# Nanobody design against sugar phosphatase YidA

The target is the sugar phosphatase YidA from Clostridium, or possibly one domain of it.

Target sequence: MFKLIALDMDGTLLKGDNTISQETKKAIKLAKDKGIKIVITTGRPLQGVMNYLEELDLINYDEYVITYNGSSIYNTKTLEPIVRKGITGKDFKDIYKLSKSLGVKFHGFTDECCIAPKKNKYTEAEILHNNIDVKIIDIENDINDTDFIIKAMILDEKEKLDEAVNKIPKEYFEKYNALRTVSFIFEFMNKNCSKSSALKALCKHLDISKNEVIAFGDGDNDIDMLQFAGIGVAMENASHYVKSKADYITLSNEENGVADVIYKKILNI

Starting nanobody (VHH): QVQLVESGGGLVQAEGSLRLSCLVSGDISNALFMGWYRQAPGKQREFVARIGRSENTGYADSVRGRFTISKDNSKKTLYLQMGSLQPEDTAVYYCRLLSRGEYWGQGTQVTVSS

The two are predicted to dock like this:
């Protein structure tokens, strides 16, 4: 029935302590042994996902990972890209100017690493959370208009970021795929970049129909993927809004929600 | 930032051997991925070999059994031992490092004469 399991990481595959439970690892292994593709779909860079791919035994020539919320799809063994979508250096500088007018923090990602105008607690979080270098640059002078930028982010405390997001001119929502990913991060990506568009491209590459896909997620950035898949599963820890967009609700990420569905709906055990 | 410098390329006769080195300016003991890629004239860059953090290796089908990837953490160097070279192996060879950032070398030319 199902040929592919798409998994969000934070709040879905991972517990709050950033580990994968033994029960979830067992369920994933059993699904893999049945020939089901396991595809991690994450907002994280490769640096933040590679150790988990190794832990789950997903470093193979026929395995793939979706990173940067769908900006990139990589073969996990070769790290050769199937898809790369981004914004321009001009876009990046325009969004930087917006961030200054909104009074919020700003950074982004290139092919190489995280880039930021100055260090702060959010750049430190990128280092700790994703094991990625942060390069401090003069955005307006060091970025060429034609440079490839993976994505741009504005960041602040939830309440301040809420106010800033309400002030974003509507043209930015028309030009970019602009969305909140967690309470303190608002992202700007290529308009055609999303978890669902990446998953659709990967399914075409693998000759897998969307009806053969089950997807798991907990965040607003997962909704399009959950709706694309043949079955979209929301975690119990997801918001009411995210749950209302899913076909099925499972246990929380702390209570092996992914494993529960794998056993009951995929392996029938 | 981290720099990668390839060396050891050159002209070699078919069936010959060559060893490429990639010297890294930073620590490689915690590298998540190191690999070799190549680009022949008029073609896209293609994967050749990889070595991961657990030191598991992988090879493109076209080089499996002929090439060996290895690394020496103390010397901060990635190696590609190339044996049984054929004219089709002629290309610029690039090393790649994924650690806290992603970095590429400038490339070294390998030319295999018939």
């Amino acid at each position: 029935m199902f040929k592919l399991i798409a998994l969000d990481m934070d709040g879905t595959l991972l517990k709050g302590d950033n580990t994968i439970s033994q029960e979830t690892k067992k369920a994933i292994k059993l699904a893999k042994d049945k020939g089901i593709k396991i595809v991690i779909t994450t907002g994280r860079p490769l640096q933040g996902v590679m150790n988990y791919l190794e832990e789950l035994d997903l470093i193979n020539y026929d395995e793939y990972v979706i990173t940067y919320n769908g900006s990139s799809i990589y073969n996990t063994k070769t790290l050769e890209p199937i898809v790369r979508k981004g914004i321009t250096g001009k876009d990046f500088k325009d969004i930087y100017k917006l961030s200054k007018s909104l009074g919020v923090k700003f950074h982004g990602f290139t092919d190489e690493c995280c880039i930021a105008p100055k260090k702060n607690k959010y750049t430190e979080a990128e280092i700790l959370h994703n094991n990625i270098d942060v390069k401090i640059i003069d955005i307006e002078n060091d970025i060429n208009d034609t440079d490839f930028i993976i994505k741009a982010m504005i960041l602040d405390e939830k309440e301040k970021l809420d106010e800033a997001v309400n002030k974003i001119p509507k043209e930015y929502f028309e030009k970019y795929n602009a969305l909140r990913t967690v309470s303190f991060i608002f992202e700007f990506m290529n308009k055609n970049c999303s978890k669902s568009s990446a998953l659709k491209a990967l399914c075409k590459h693998l000759d897998i129909s969307k009806n053969e896909v089950i997807a798991f997620g907990d965040g607003d950035n997962d909704i399009d993927m959950l709706q694309f898949a043949g079955i979209g599963v929301a975690m119990e820890n997801a918001s009411h809004y995210v749950k209302s967009k899913a076909d099925y609700i499972t246990l929380s990420n702390e209570e092996n929600g992914v494993a529960d569905v794998i056993y009951k709906k995929i392996l029938n055990i | 930032q981290v720099q990668l410098v390839e060396s050891g390329g050159g002209l070699v006769q078919a069936e010959g051997s060559l060893r490429l080195s990639c010297l890294v300016s930073g620590d490689i003991s915690n590298a998540l991925f190191m690999g070799w890629y190549r680009q022949a004239p008029g073609k896209q860059r293609e994967f050749v070999a990889r070595i991961g953090r657990s030191e598991n290796t992988g090879y493109a089908d076209s080089v499996r059994g002929r090439f060996t990837i290895s690394k020496d953490n103390s010397k901060k160097t990635l190696y590609l031992q190339m044996g049984s070279l054929q004219p089709e192996d002629t290309a610029v060879y690039y090393c790649r490092l994924l650690s806290r950032g992603e970095y590429w070398g400038q490339g070294t030319q390998v030319t295999v004469s018939s």

The site spans the target's helical stretch from L46 to E54, its K77–E80 loop, and a patch around E112 and N131–D133. Numbering is sequential along each chain, with no antibody scheme. All structures and binding outcomes here are model predictions, not measurements. Each trial alters the baseline, the best design so far.

## The CDRs along the helix and loops

Trial 1 pairs F33N with E102H, and the prediction is strongly unfavorable. In the baseline, F33 in CDR1 rests against target T78 and L79, while E102 in CDR3 bonds backbone to backbone with target E112. The variant has no reliable pose. Trading an aromatic ring for a small polar amide may be the cost, but the replacements cannot be separated.

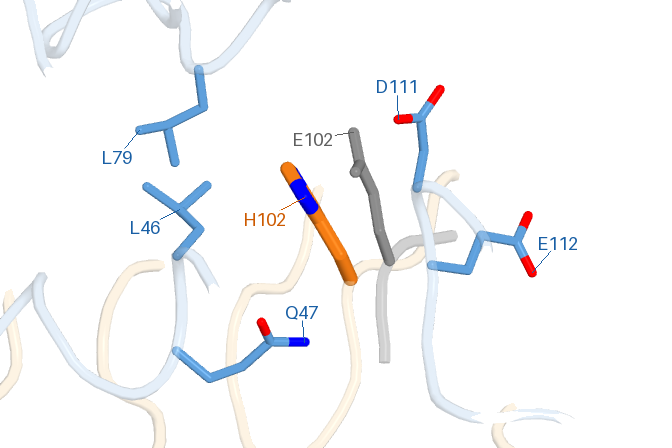
E102H near target L79 and E112, with the old side chain gray, the new one orange and target residues blue. Dashes in these pictures mark polar contacts in a single prediction; the discussion ignores those that don't recur across predictions.

In trial 2, L32Q with S99D is predicted to be detrimental to binding. L32 in CDR1 lies against target Q47 and M50; glutamine keeps the M50 contact and hydrogen-bonds to the Q47 backbone. Position 99 in CDR3 only grazes target Q47 and N131 either way, so its contacts offer no explanation.

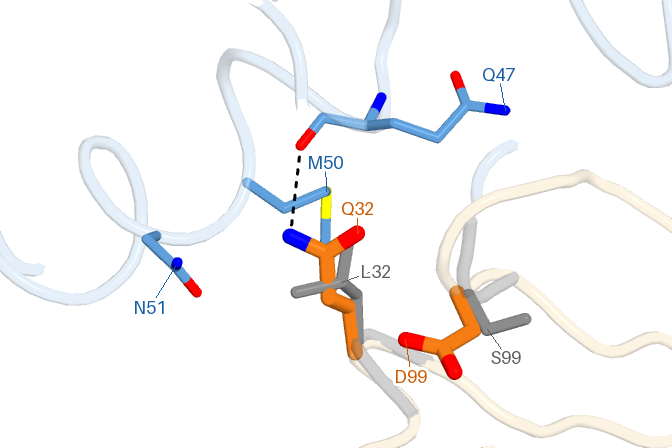
L32Q and S99D beside target Q47, M50 and N51.

With L32Q and R100G, trial 3 is predicted to bind much like the baseline. Q32 now also hydrogen-bonds to target N51. Glycine gives up the CDR3 arginine's packing, its bond to target N131 and its salt bridge to D133, but keeps the backbone pairing with D133. New backbone bonds, including binder G101 to target D133, may compensate. Since L32Q is tolerated here, S99D is the likelier liability in trial 2.

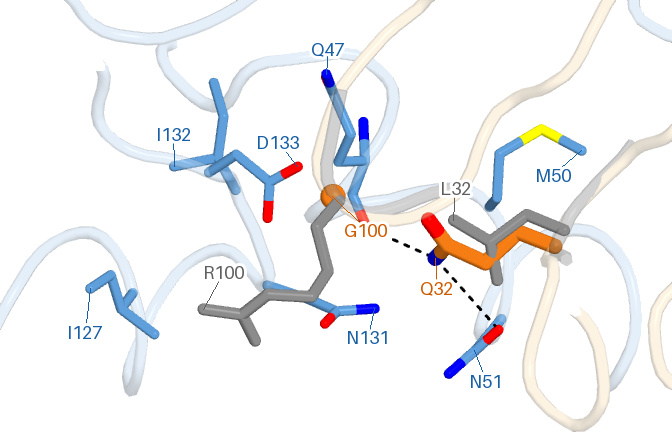
R100G and L32Q with target Q47, M50, N51 and D133.

The Y59N and R100P variant of trial 4 is modelled as binding far worse, and no dependable pose emerges. In the baseline, Y59 in CDR2 uses its backbone to bond to target Y61. Proline has no amide hydrogen and restricts the chain, so it could disrupt the pairing with target D133 that glycine preserves. Y59N may also contribute.

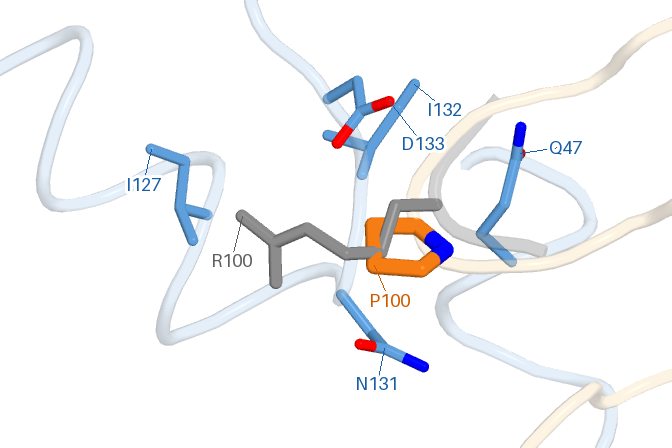
R100P near target N131, I132 and D133.

After F33W and T57I in trial 5, binding is expected to be weaker than the baseline's. Tryptophan keeps target T78 and L79 and also reaches M50, while position 57 in CDR2 loses its faint contact with target K77. The contacts do not clearly account for the decline.

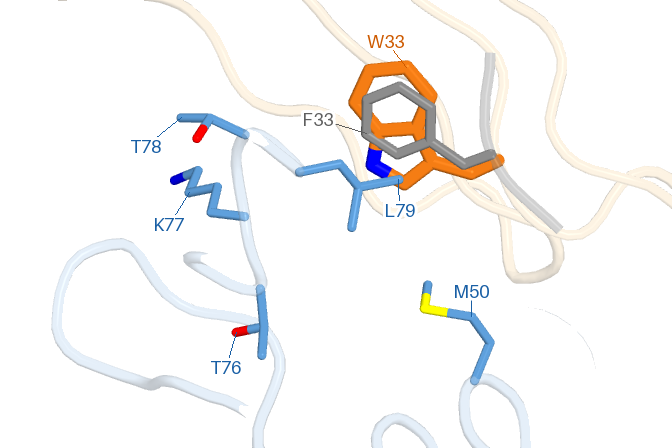
F33W among target M50, T78 and L79.

For L32E with R50K in trial 6, the prediction is strongly unfavorable, with no trustworthy pose. Baseline R50 in CDR2 lies along target K77 and bonds to its backbone despite their like charges. Lysine may not reproduce that bond, and glutamate puts a charge beside hydrophobic target M50.

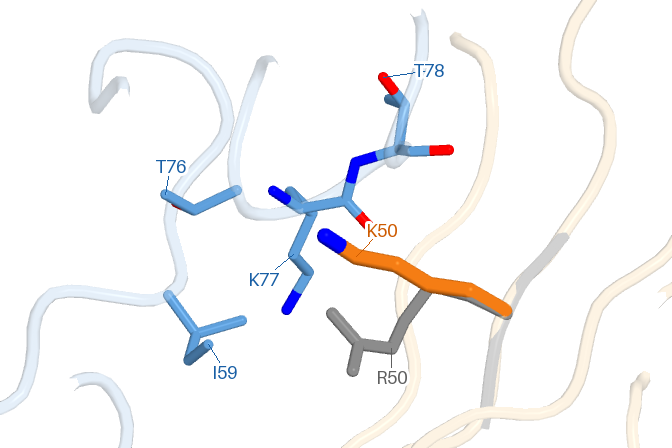
R50K laid onto the earlier design's pose, near target I59 and K77.

## CDR3 and its neighboring contacts

In trial 7, R53K with E102Y is predicted to be beneficial for binding. Position 53 in CDR2 still only brushes target N51 and E54. Y102 retains the backbone pairing with target E112, adds packing against L46 and L79, and bonds to the L79 backbone, which binder R96 releases. A ring plausibly suits these leucines better than a carboxylate, though it is not tested alone. Both replacements enter the baseline.

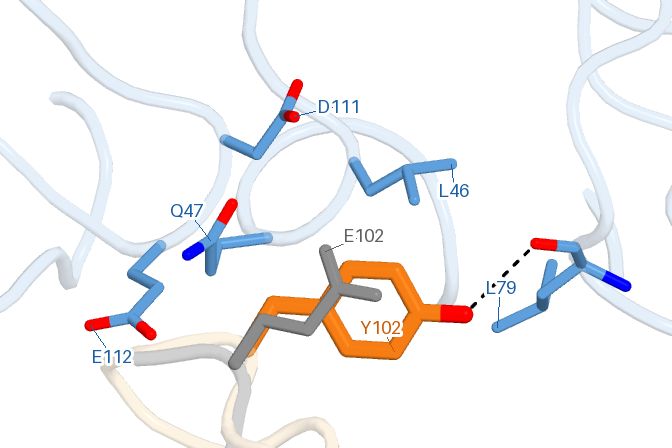
E102Y with target L46, L79 and E112.

Carrying L32V and Y102F, trial 8 is predicted to bind about as tightly as the baseline, which stays. The shorter valine keeps target M50 but loses Q47. Phenylalanine still covers target L46 and L79 without the hydrogen bond to L79, suggesting that the ring matters more than the hydroxyl.

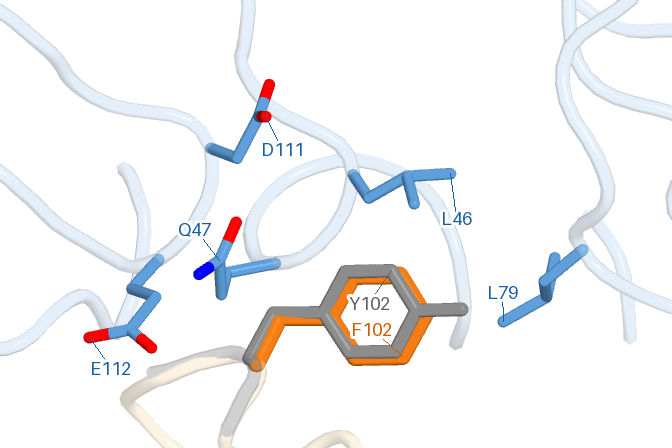
Y102F against target L46 and L79.

The L32V and L98F variant of trial 9 is predicted to bind far worse and cannot be placed with confidence. Baseline L98 in CDR3 nestles against target L46, Q47 and M50. Because L32V is tolerated in trial 8, the likelier cause is a rigid ring crowding a space that fits leucine.

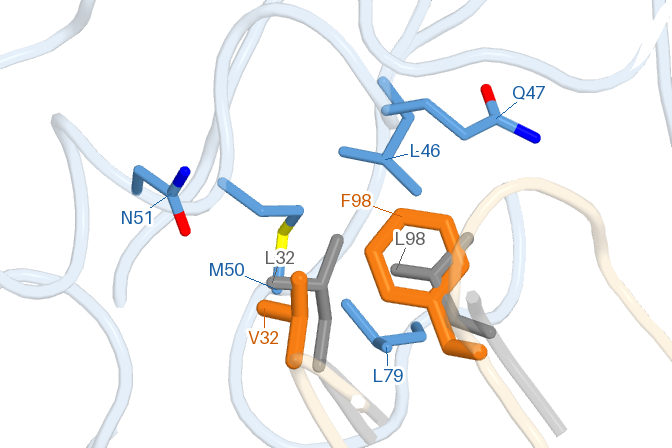
L98F and L32V beside target L46, Q47 and M50.

Following G101H and Y102K in trial 10, binding is expected to fall far below the baseline's. Histidine presses against target E112, C113 and D133, which glycine scarcely contacts. Lysine bonds to target Y74 and the D111 backbone but abandons L46 and L79. The new polar contacts apparently cannot offset lost hydrophobic packing, crowding at position 101, or both.

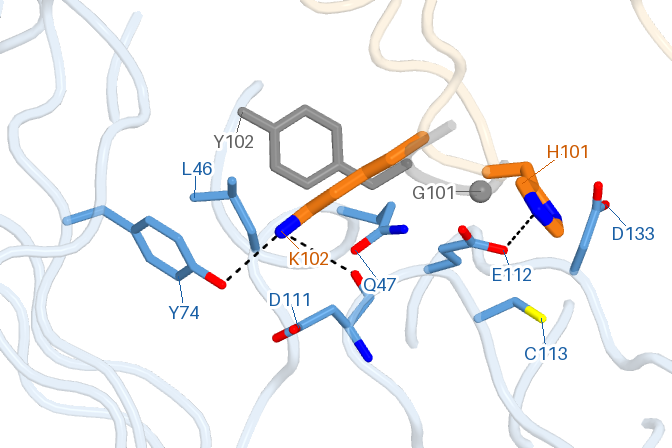
Y102K and G101H with target L46, Y74, D111, E112 and D133.

## CDR2 and positions across the interface

Trial 11 combines R50V with S54Q, and the prediction is strongly unfavorable, without a credible pose. Valine cannot supply arginine's side-chain bond to the target K77 backbone. Glutamine may be too long to copy the bond from S54 in CDR2 to target E54.

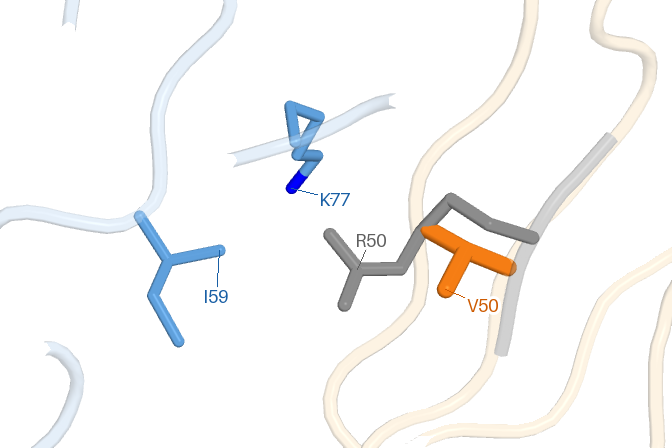
R50V near target I59 and K77.

In trial 12, R50K with S99K is expected to be detrimental to binding. K50 only skims target I59 and K77, losing arginine's backbone bond and packing, while position 99 remains peripheral. Every variant lacking R50 fares worse, which hints that its long, hydrogen-bonding side chain matters, although each carries another replacement.

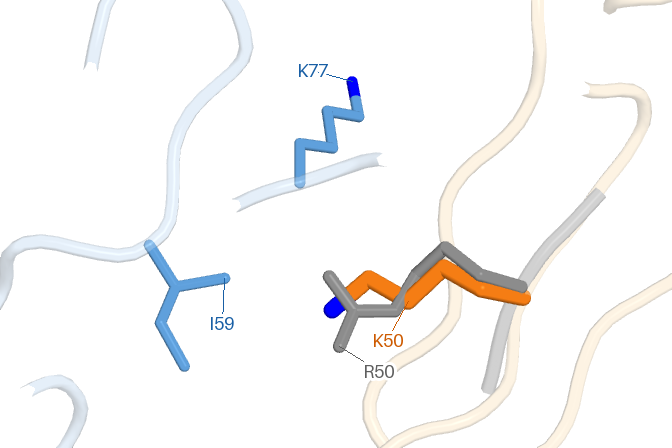
R50K beside target I59 and K77.

With F33Y and G101S, trial 13 is predicted to bind much more loosely. Y33 bonds to the target K77 backbone and reaches M50 but leaves T78. S101 bonds to target D133. Elsewhere, binder Y59 and Y102 lose their bonds to target Y61 and L79, so the added polar groups may be shifting the fit.

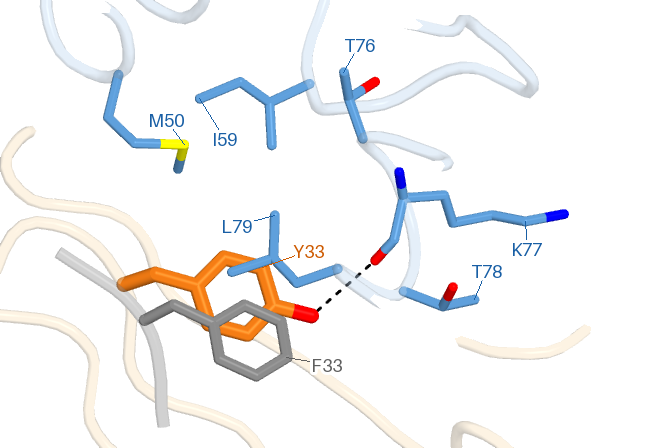
F33Y among target M50, K77, T78 and L79.

The G52L and S99Q variant of trial 14 is predicted to bind better than the baseline. G52 in CDR2 has no lasting target contact, whereas leucine packs against target E54 and I59. Binder F33 gains target M50, and binder R50 moves from the like-charged target K77 to the I59 backbone. Q99 remains marginal, so filling empty space at position 52 is the plausible, though unisolated, explanation. Both replacements enter the baseline.

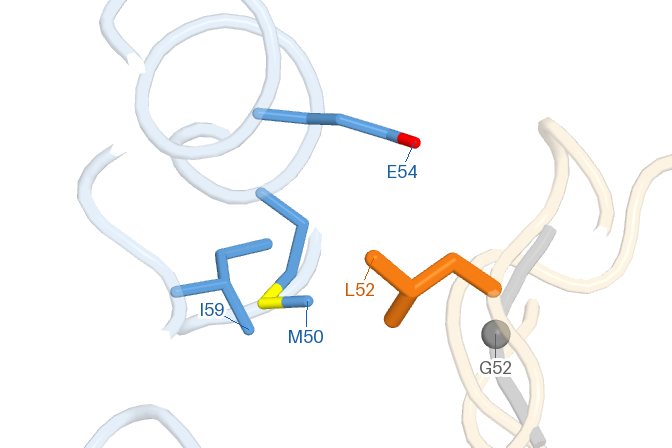
G52L with target M50, E54 and I59.

After R100Q and G101R in trial 15, binding is expected to be weaker than the baseline's. Q100 keeps arginine's contacts except the salt bridge to target D133. R101 takes over that bridge but sits near the positive target K135, and binder Q1 loses its bond to that lysine. As histidine and serine also accompany declines, position 101 may need glycine's small size or flexibility.

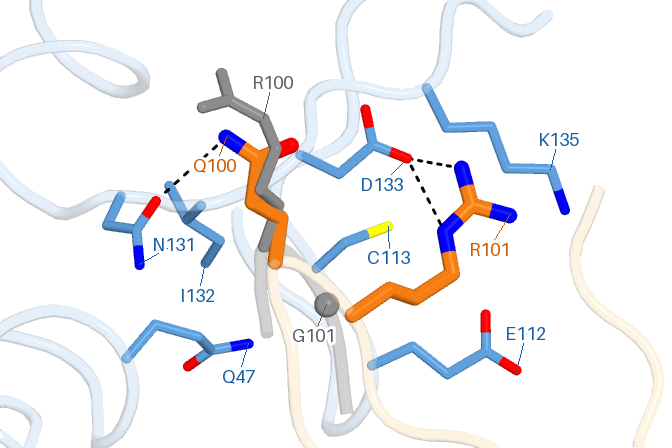
R100Q and G101R with target E112, N131, D133 and K135.

For Y59F with R100G in trial 16, the prediction is essentially no effect, and the baseline stays. Position 59 now bonds to target K77 through its backbone, which needs no hydroxyl. G100 keeps its backbone bonds to target Q47 and D133, and binder G101 adds its own to D133. As in trial 3, the arginine side chain looks dispensable.

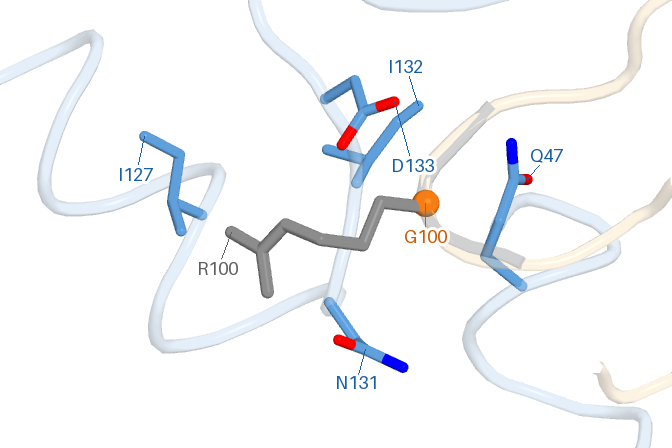
R100G near target Q47, N131 and D133.

In trial 17, F33L with S54T is predicted to be very detrimental to binding. Leucine holds target L79 but loses M50 and T78, and binder R50 loses its bond to target I59. Threonine keeps the bond to target E54 and adds packing there, so the smaller side chain at position 33 is the more natural suspect.

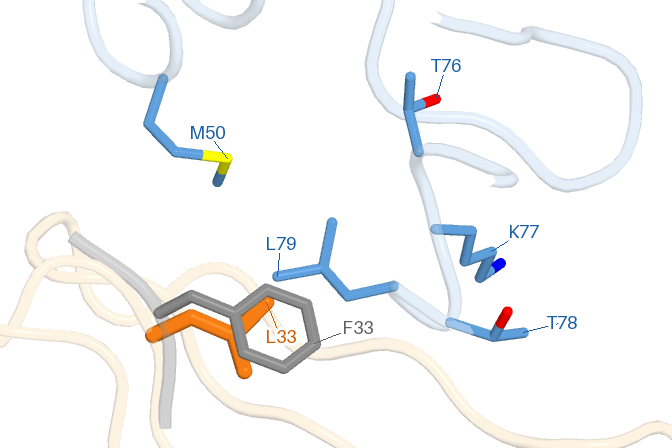
F33L among target M50, T78 and L79.

## What the site favors

The best design comes from trial 14 and carries G52L, R53K, S99Q and E102Y. Its interface is modelled with confidence, and it is predicted to bind far better than the start.

Final sequence: QVQLVESGGGLVQAEGSLRLSCLVSGDISNALFMGWYRQAPGKQREFVARILKSENTGYADSVRGRFTISKDNSKKTLYLQMGSLQPEDTAVYYCRLLQRGYYWGQGTQVTVSS

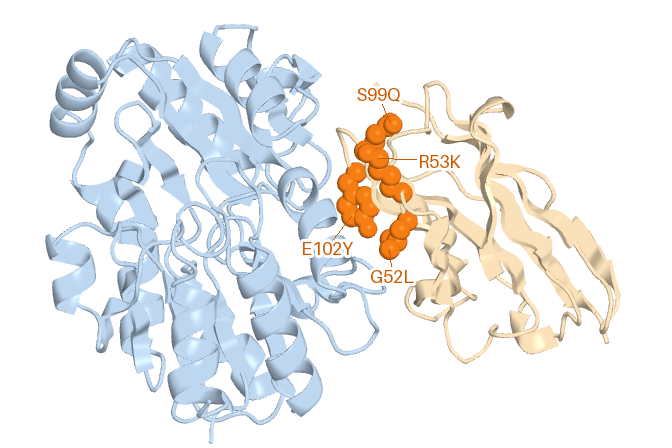
The final complex, with the target pale blue, the binder pale orange and side chains that differ from the start as orange spheres.

The predictions favor well-fitted hydrophobic side chains over extra polar contacts, though the paired replacements make each assignment an inference. On the binder, they favor phenylalanine at 33 against target M50, T78 and L79, leucine at 98 against target L46, Q47 and M50, and leucine at 52 against target E54 and I59. Position 102 suits tyrosine or phenylalanine over target L46 and L79.

Binder R50 and S54 are best kept as hydrogen-bond partners, and G101 as glycine. Position 100 appears to matter mainly for its backbone pairing with target D133, and position 32 tolerates glutamine or valine as well as leucine. The predictions discourage proline at 100, a ring at 98, charge at 32, 99 or 102, and any of the replacements tried for F33.